Q: The target is snaclec A13 from Macrovipera lebetinus: DQDCLPGWSFYEGHCYKVFNVKKTWEDAEKFCQKQSNGKHLATIEWLGKANFVAELVTLMKLETHVWIGLRVEDKRQQCSSHWTDGSAVSYENVVHNTKCFGLDQKTGYRTWVALRCELAYHFICMSRVPR

The starting nanobody is: QVQLQESGGGLVQPGSSLRLSCAASGFNLEESAMHWVRQAPGKGPEWVSIIIDKKGLTNYATSVKGRFSISRDNPSKTLYLQMNSLRPEDSAVYYCARARQIGNRIDPPFSGGAYRGQGTQVTVSS

Backbone model:
């Protein structure tokens, strides 16, 4: 059966749902993982999926950015170099080298914007089509 | 004017390594978000990895994390994907993709006039 569960939308072999709750990037990812086996925040590989996701999110009439499954980080060796002179390596320095991405509300969710990962936004999960 | 050419694929056994290359022209590699995307026959495209910013911030799809490593050489305008511990499910055509970056905003892969190359075929088979 190729149909998604109620409330989920089908696109190219997967199901997608925008959740009308706000969470930090990490909490949103954990939330998506709990929704179905093997699920996560949505990834966007091509322009066609970007358009599908933008239209899906627009239907929700949200007024904020929307988290997607992209987070980038510095290599860990750069972080380890902060220990050598006895100065405290603050947690803030490590966090500042991380970028999380959401769909940019200002472009109708058609481009992505780097945002602080600890901010709370709505989010979109993806899952496999149920059997 | 933006051009991308993938190479380095091949037929290998499970557990093997390959390094893919992507020769880029028409833009500054370190000022764009660069992705690897793959597509197996009969399946939708799958995002694999990203490298962005001058610092080289990265991430990977869960299915390849710990086995694949993205890197770039800005002077030679070449993006790389080192693939270790290859599995049959890694078999696909691999494409590199550029996404324009303006400030803290980036476009989706393959937007902004960047066209897909022919890709490079990776086949992992015993």
């Amino acid at each position: 059966d190729q149909d998604c569960l109620p409330g989920w939308s089908f696109y190219e072999g997967h199901c997608y749902k925008v959740f009308n709750v706000k969470k930090t990037w990490e909490d949103a990812e954990k939330f998506c993982q709990k929704q179905s086996n093997g699920k996560h925040l949505a990834t966007i590989e091509w322009l066609g999926k970007a358009n599908f996701v933008a239209e899906l999110v627009t239907l929700m009439k949200l007024e904020t950015h929307v988290w997607i499954g992209l987070r980038v980080e510095d290599k860990r060796q750069q972080c380890s170099s902060h220990w050598t002179d006895g100065s405290a390596v603050s947690y803030e320095n490590v966090v500042h080298n991380t970028k999380c991405f959401g769909l940019d509300q200002k472009t109708g969710y058609r481009t992505w914007v780097a945002l602080r990962c600890e901010l709370a936004y709505h989010f979109i999960c993806m899952s496999r089509v149920p059997r | 004017q933006v051009q991308l050419q993938e190479s380095g694929g091949g037929l290998v056994q499970p557990g093997s390594s390959l390094r893919l290359s992507c020769a880029a022209s028409g833009f500054n590699l370190e000022e764009s978000a660069m992705h690897w995307v793959r597509q197996a026959p009969g399946k939708g495209p799958e995002w694999v990895s990203i490298i962005i910013d001058k610092k080289g911030l990265t991430n990977y799809a869960t299915s390849v994390k710990g086995r694949f490593s993205i890197s770039r050489d800005n002077p030679s305008k070449t993006l790389y994907l080192q693939m270790n511990s290859l599995r049959p499910e890694d078999s696909a055509v691999y494409y590199c993709a550029r996404a324009r970056q303006i400030g803290n905003r980036i476009d989706p892969p393959f937007s902004g006039g960047a066209y897909r190359g022919q890709g490079t075929q990776v086949t992992v088979s015993s």

Where do they meet?

A: With each chain numbered sequentially, the binder's CDR2 lies along target residues Leu70 to Asp74, and CDR3 forms backbone hydrogen bonds with target Trp112 and Ala114. The framework covers target Glu45 and Trp46. All structures and binding effects here are computed predictions, not measurements.

Q: What does the first round, I106F/D107S in CDR3, do?

A: Predicted affinity falls, so the starting design remains the parent. Phe106 keeps the backbone bond to target Trp112 and the contact with Phe101, but trades packing against Trp112 for Ala114. Ser107 loses the aspartate's faint contacts, and binder Asp53 loses its salt bridge to target Lys99. Neither mutation can be blamed alone.

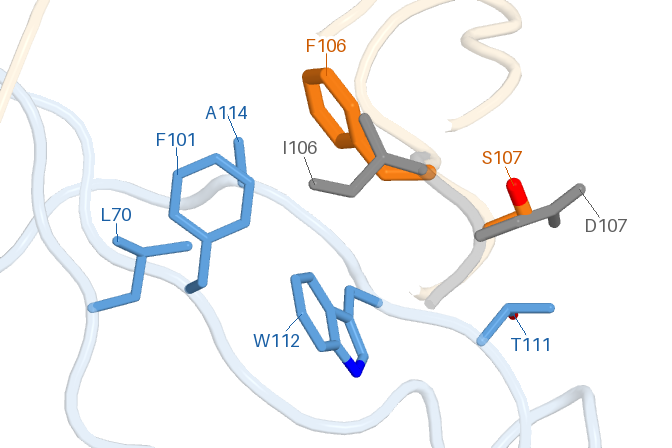
I106F/D107S near target Phe101, Trp112 and Ala114, with old side chains gray, new ones orange and target residues blue. Only one of the repeated predictions is pictured each time, with dashes for its possible hydrogen bonds; the text goes by what most predictions agree on, which may be fewer bonds.

Q: And T58I in CDR2?

A: It is computed to be slightly favorable and becomes the parent. Ile58 retains the backbone bond to target Glu73, adds contact with Lys75 and Gln78, and gains a backbone hydrogen bond to Gln78. The larger, nonpolar side chain probably rests against the carbon portions of these polar residues.

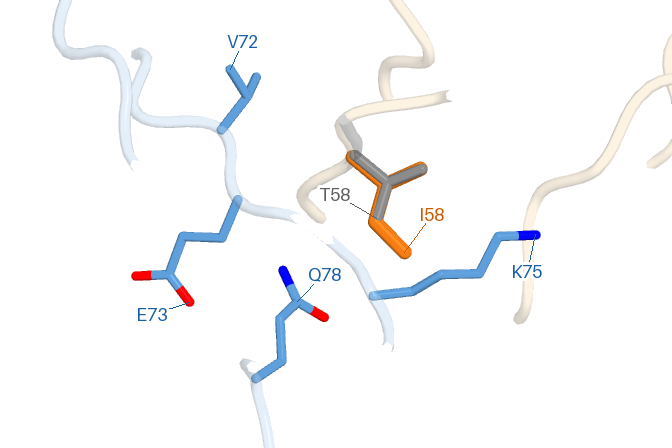
T58I beside target Glu73, Lys75 and Gln78.

Q: What about N104G/D107F in CDR3?

A: This is a poorer predicted binder and is dropped. Gly104 loses the backbone bond to target Ala114, while Phe107 settles against target Thr111 and the framework contacts rearrange. Glycine's flexibility may loosen the pairing between the backbones, though the phenylalanine could also contribute.

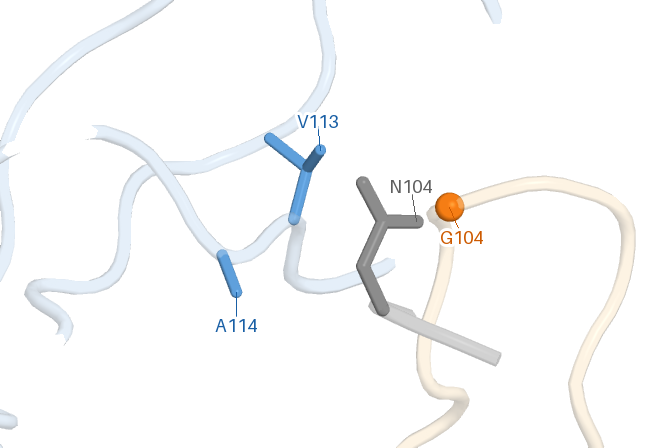
N104G beside target Val113 and Ala114.

Q: How does I52R/L57I in CDR2 fare?

A: Predicted affinity falls sharply, and the parent stays. Binder Ile52 and Leu57 both cover target Val72 in the parent, with Leu57 also reaching Glu73, Asp74 and Lys99. The variant cannot be placed reliably, so its contacts are unknown. A charge beside Val72, or altered branching at position 57, might spoil the fit.

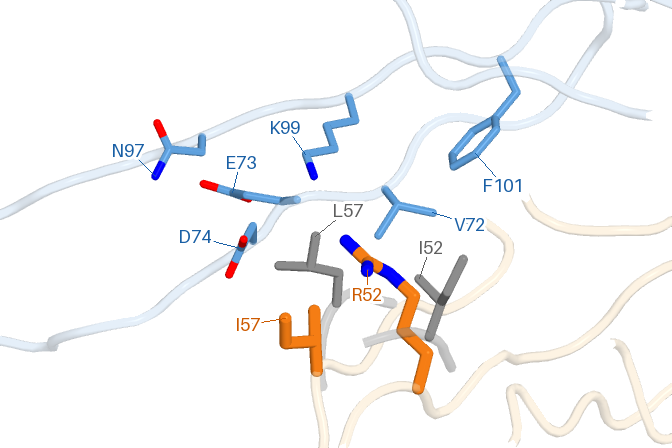
I52R/L57I with target Val72, Glu73, Asp74 and Lys99.

Q: What happens with R105T in CDR3?

A: It is computed to be unfavorable and is set aside. Threonine touches target Thr111 just as arginine does, so the local contacts do not explain the result. Farther away, binder Val37 and Arg116 lose hold of target Trp46.

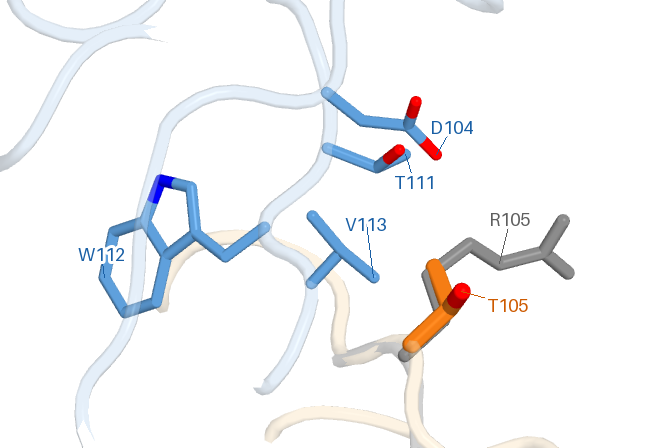
R105T near target Asp104, Thr111 and Trp112.

Q: And N104I/I106T, in the same loop?

A: The result is a far poorer predicted binder, with no dependable pose, and is discarded. In the parent, these positions bond to the backbone of target Ala114 and Trp112, and Ile106 leans on target Phe101. A small polar threonine may suit that aromatic neighbor badly, but its effect cannot be separated from that of Ile104.

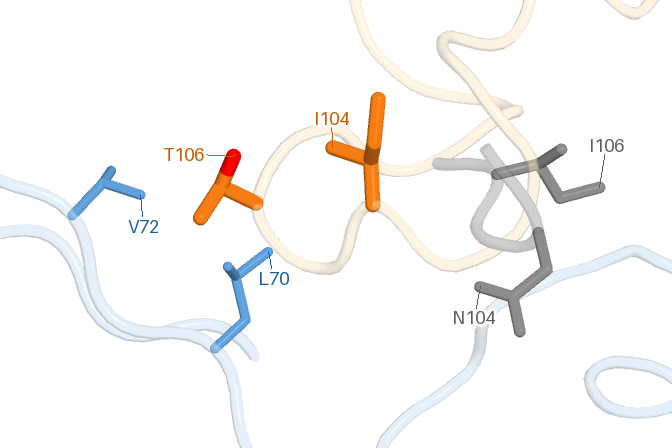
N104I/I106T with target Leu70 and Val72, the old binder overlaid on the new pose.

Q: What does I58T/P108S do across CDR2 and CDR3?

A: Predicted affinity is about unchanged, so the parent is retained. Restoring Thr58 gives up target Lys75 and Gln78, while Ser108 keeps target Trp112 but loses Ala50. The pose shifts, bringing binder Lys43 and Glu46 against target Trp46, which may offset the losses.

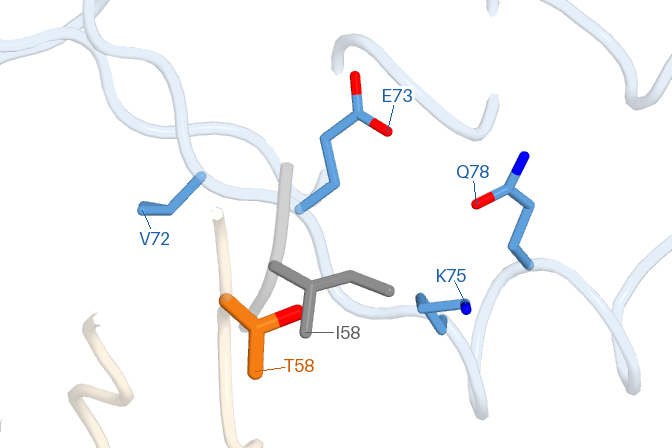
I58T beside target Glu73, Lys75 and Gln78.

Q: How about F110H in CDR3?

A: Predicted affinity falls, and Phe110 stays. The phenylalanine rests against target Trp46, whereas histidine only grazes Trp46 and Leu47. A smaller, more polar ring probably covers this hydrophobic patch less well.

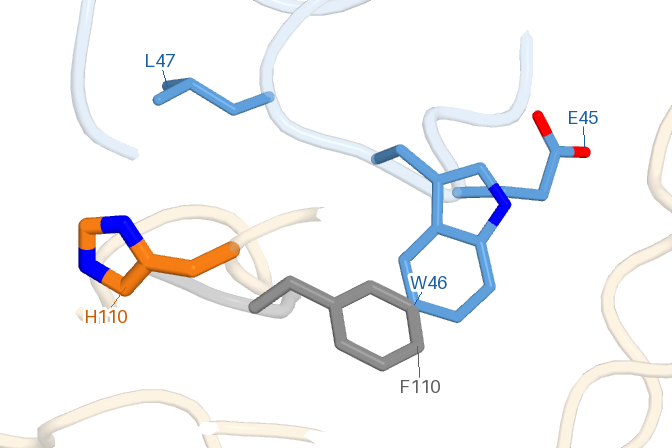
F110H near target Glu45, Trp46 and Leu47.

Q: And P108L, nearby?

A: This is a slightly better predicted binder and the new parent. Leu108 leaves target Ala50, keeps Trp112 and adds Arg110 and Thr111. The framework also resettles, with binder Glu46 against target Trp46 and binder Trp47 against target Leu70. Leucine's longer reach may help, as may freeing the backbone from the proline ring.

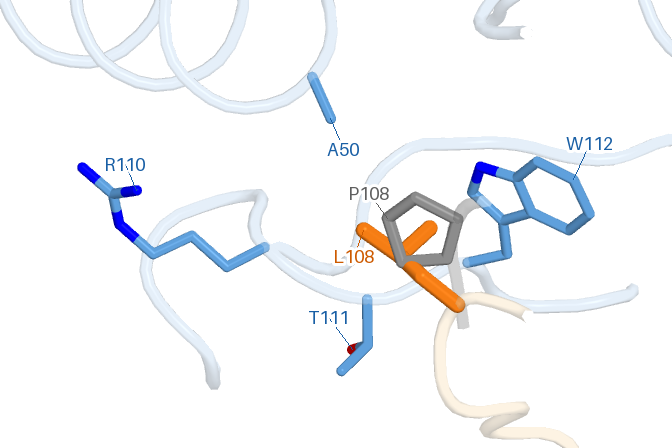
P108L among target Ala50, Arg110, Thr111 and Trp112.

Q: What comes of K55G/R105V, in CDR2 and CDR3?

A: The pair is computed to be roughly neutral and is not carried forward. Gly55 loses a hydrogen bond to the backbone of target His96, and Val105 makes only glancing contacts where arginine lies against target Asp104, Thr107 and Thr111. These long, charged side chains may contribute little net binding in this parent.

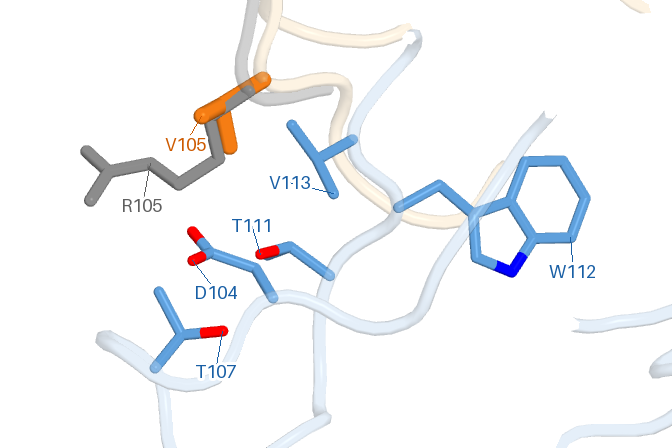
R105V near target Asp104, Thr107 and Thr111.

Q: What does N104G do alone?

A: Predicted affinity falls slightly, so Asn104 stays. Glycine preserves the backbone pairing with target Ala114 this time, but loses asparagine's additional hydrogen bond to that residue and its contact with target Val113. The side chain seems to offer modest support.

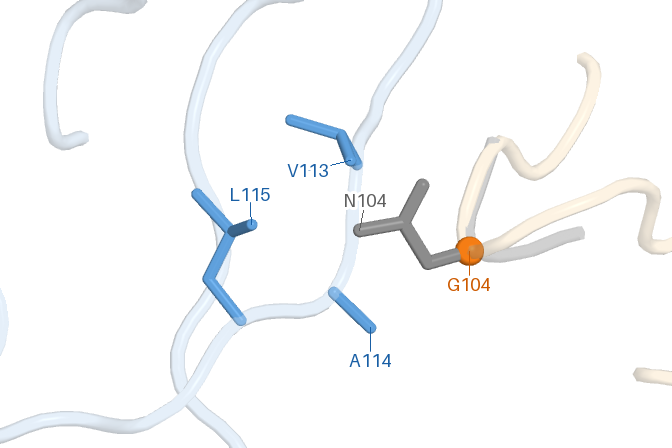
N104G beside target Val113, Ala114 and Leu115.

Q: And P109L in CDR3?

A: It is computed to be strongly unfavorable, and the parent stands. Pro109 sits against target Trp112, whereas leucine meets target Leu47 and Arg110 in a shifted pose. Binder Trp47 also loses its backbone pairing with target Glu45. The rigid proline probably holds the loop in a shape that fits Trp112.

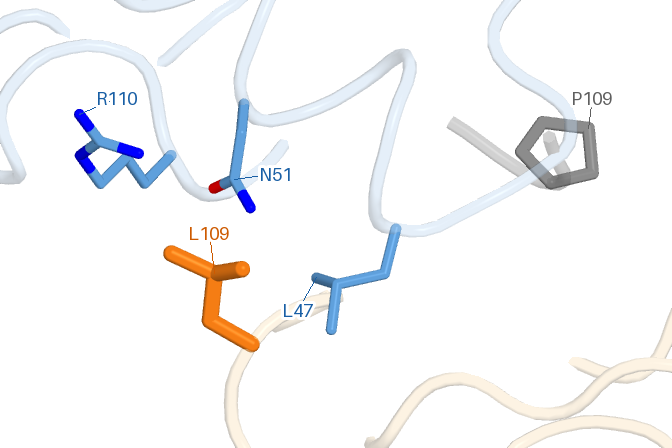
P109L with target Leu47, Asn51 and Arg110, the old binder overlaid on the new pose.

Q: How does N104D compare with the parent?

A: Predicted affinity holds about level, and the mutation is not kept. Aspartate maintains the backbone bond to target Ala114 and touches Leu115 instead of Val113, though the extra hydrogen bond disappears. Its similar size may let it stand in for asparagine despite the charge.

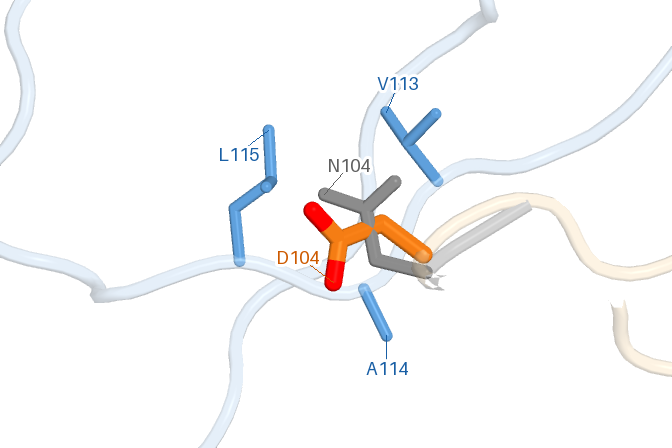
N104D beside target Val113, Ala114 and Leu115.

Q: What about I106Y/D107S in CDR3?

A: Predicted affinity rises, making this the parent. Tyr106 keeps the contact with target Phe101 and the backbone bond to Trp112, and Ser107, like aspartate, only brushes target Thr111. Elsewhere, binder Ile50 gains target Val72, while binder Arg105 approaches the similarly charged target Lys106.

These contacts do not clearly explain the gain. An aromatic ring alone seems insufficient, since I106F/D107S is computed to be unfavorable in the starting design. Tyrosine's hydroxyl or the changed parent could make the difference, and Ser107's share is unknown.

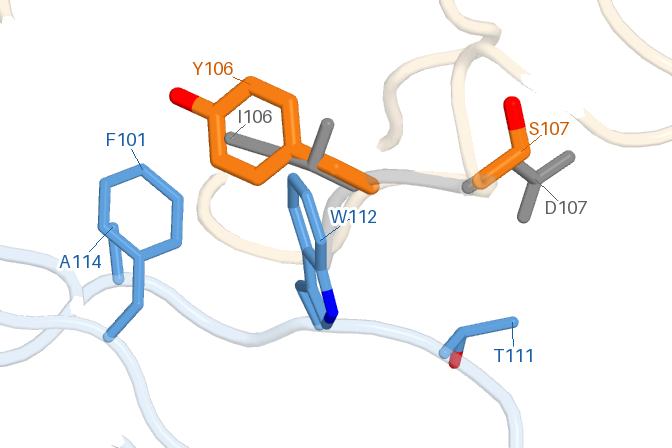
I106Y/D107S near target Phe101, Thr111 and Trp112.

Q: What does I50F do in CDR2?

A: It gives a far poorer predicted binder and is dropped. Ile50 touches target Val72 and Phe101, and phenylalanine adds Leu70 and Trp112. However, binder Ile52 loses target Val72, and the salt bridge from binder Asp53 to target Lys99 breaks. The bulky ring may wedge its neighbors away even as it gains contacts of its own.

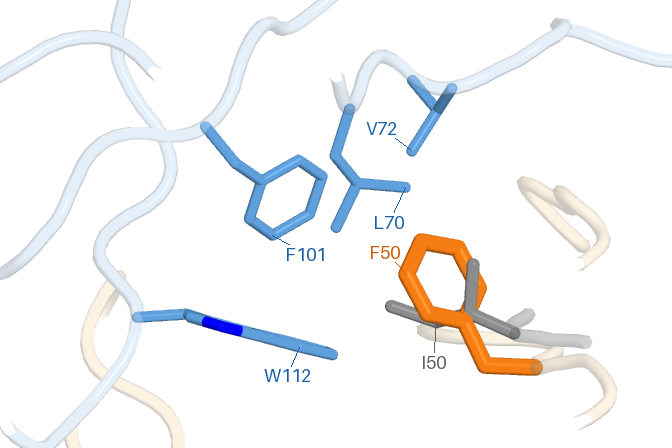
I50F among target Leu70, Val72, Phe101 and Trp112.

Q: And I50V?

A: Predicted affinity falls steeply, so Ile50 stays. Valine, just one carbon smaller, loses target Phe101 and scarcely reaches Val72, while binder Lys43 and Glu46 come off target Trp46. Together with the phenylalanine result, this suggests a space closely matched to isoleucine.

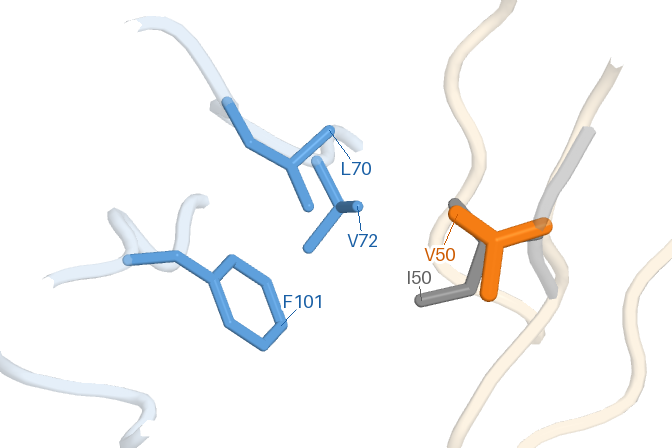
I50V near target Leu70, Val72 and Phe101.

Q: Which design is best overall?

A: The one carrying T58I/I106Y/D107S/P108L, a far better predicted binder than the start, with a confidently modelled interface: QVQLQESGGGLVQPGSSLRLSCAASGFNLEESAMHWVRQAPGKGPEWVSIIIDKKGLINYATSVKGRFSISRDNPSKTLYLQMNSLRPEDSAVYYCARARQIGNRYSLPFSGGAYRGQGTQVTVSS

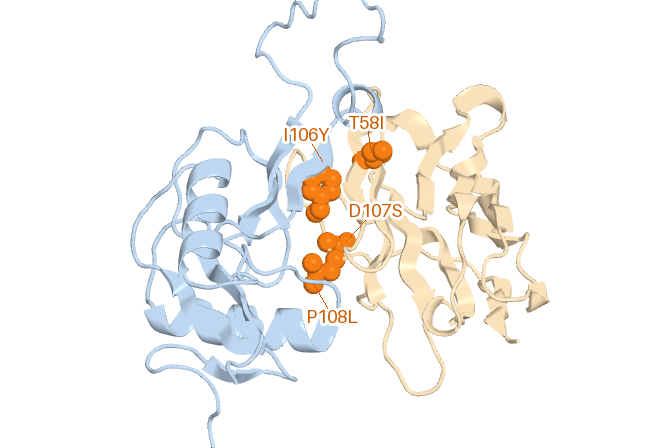
The whole final complex, with the target pale blue, the binder pale orange and the T58I/I106Y/D107S/P108L side chains as orange spheres.

Q: What does this target want from a binder?

A: The predictions favor backbone pairing supported by closely fitted hydrophobic side chains. Binder positions 47, 58, 104 and 106 pair with target Glu45, Glu73, Ala114 and Trp112, respectively. In CDR2, they favor Ile50, Ile52 and Leu57 around target Val72, with a slight preference for Ile58, while binder Asp53 forms a salt bridge to target Lys99.

In CDR3, they favor asparagine or aspartate at 104, and Tyr106 against target Phe101 when accompanied by Ser107. Binder Leu108 and Pro109 suit target Trp112, and binder Phe110 suits the patch around target Trp46.

The predictions argue against resizing binder Ile50, putting leucine at 109, histidine at 110, threonine at 105 or glycine at 104, and against the pairs I52R/L57I and N104I/I106T.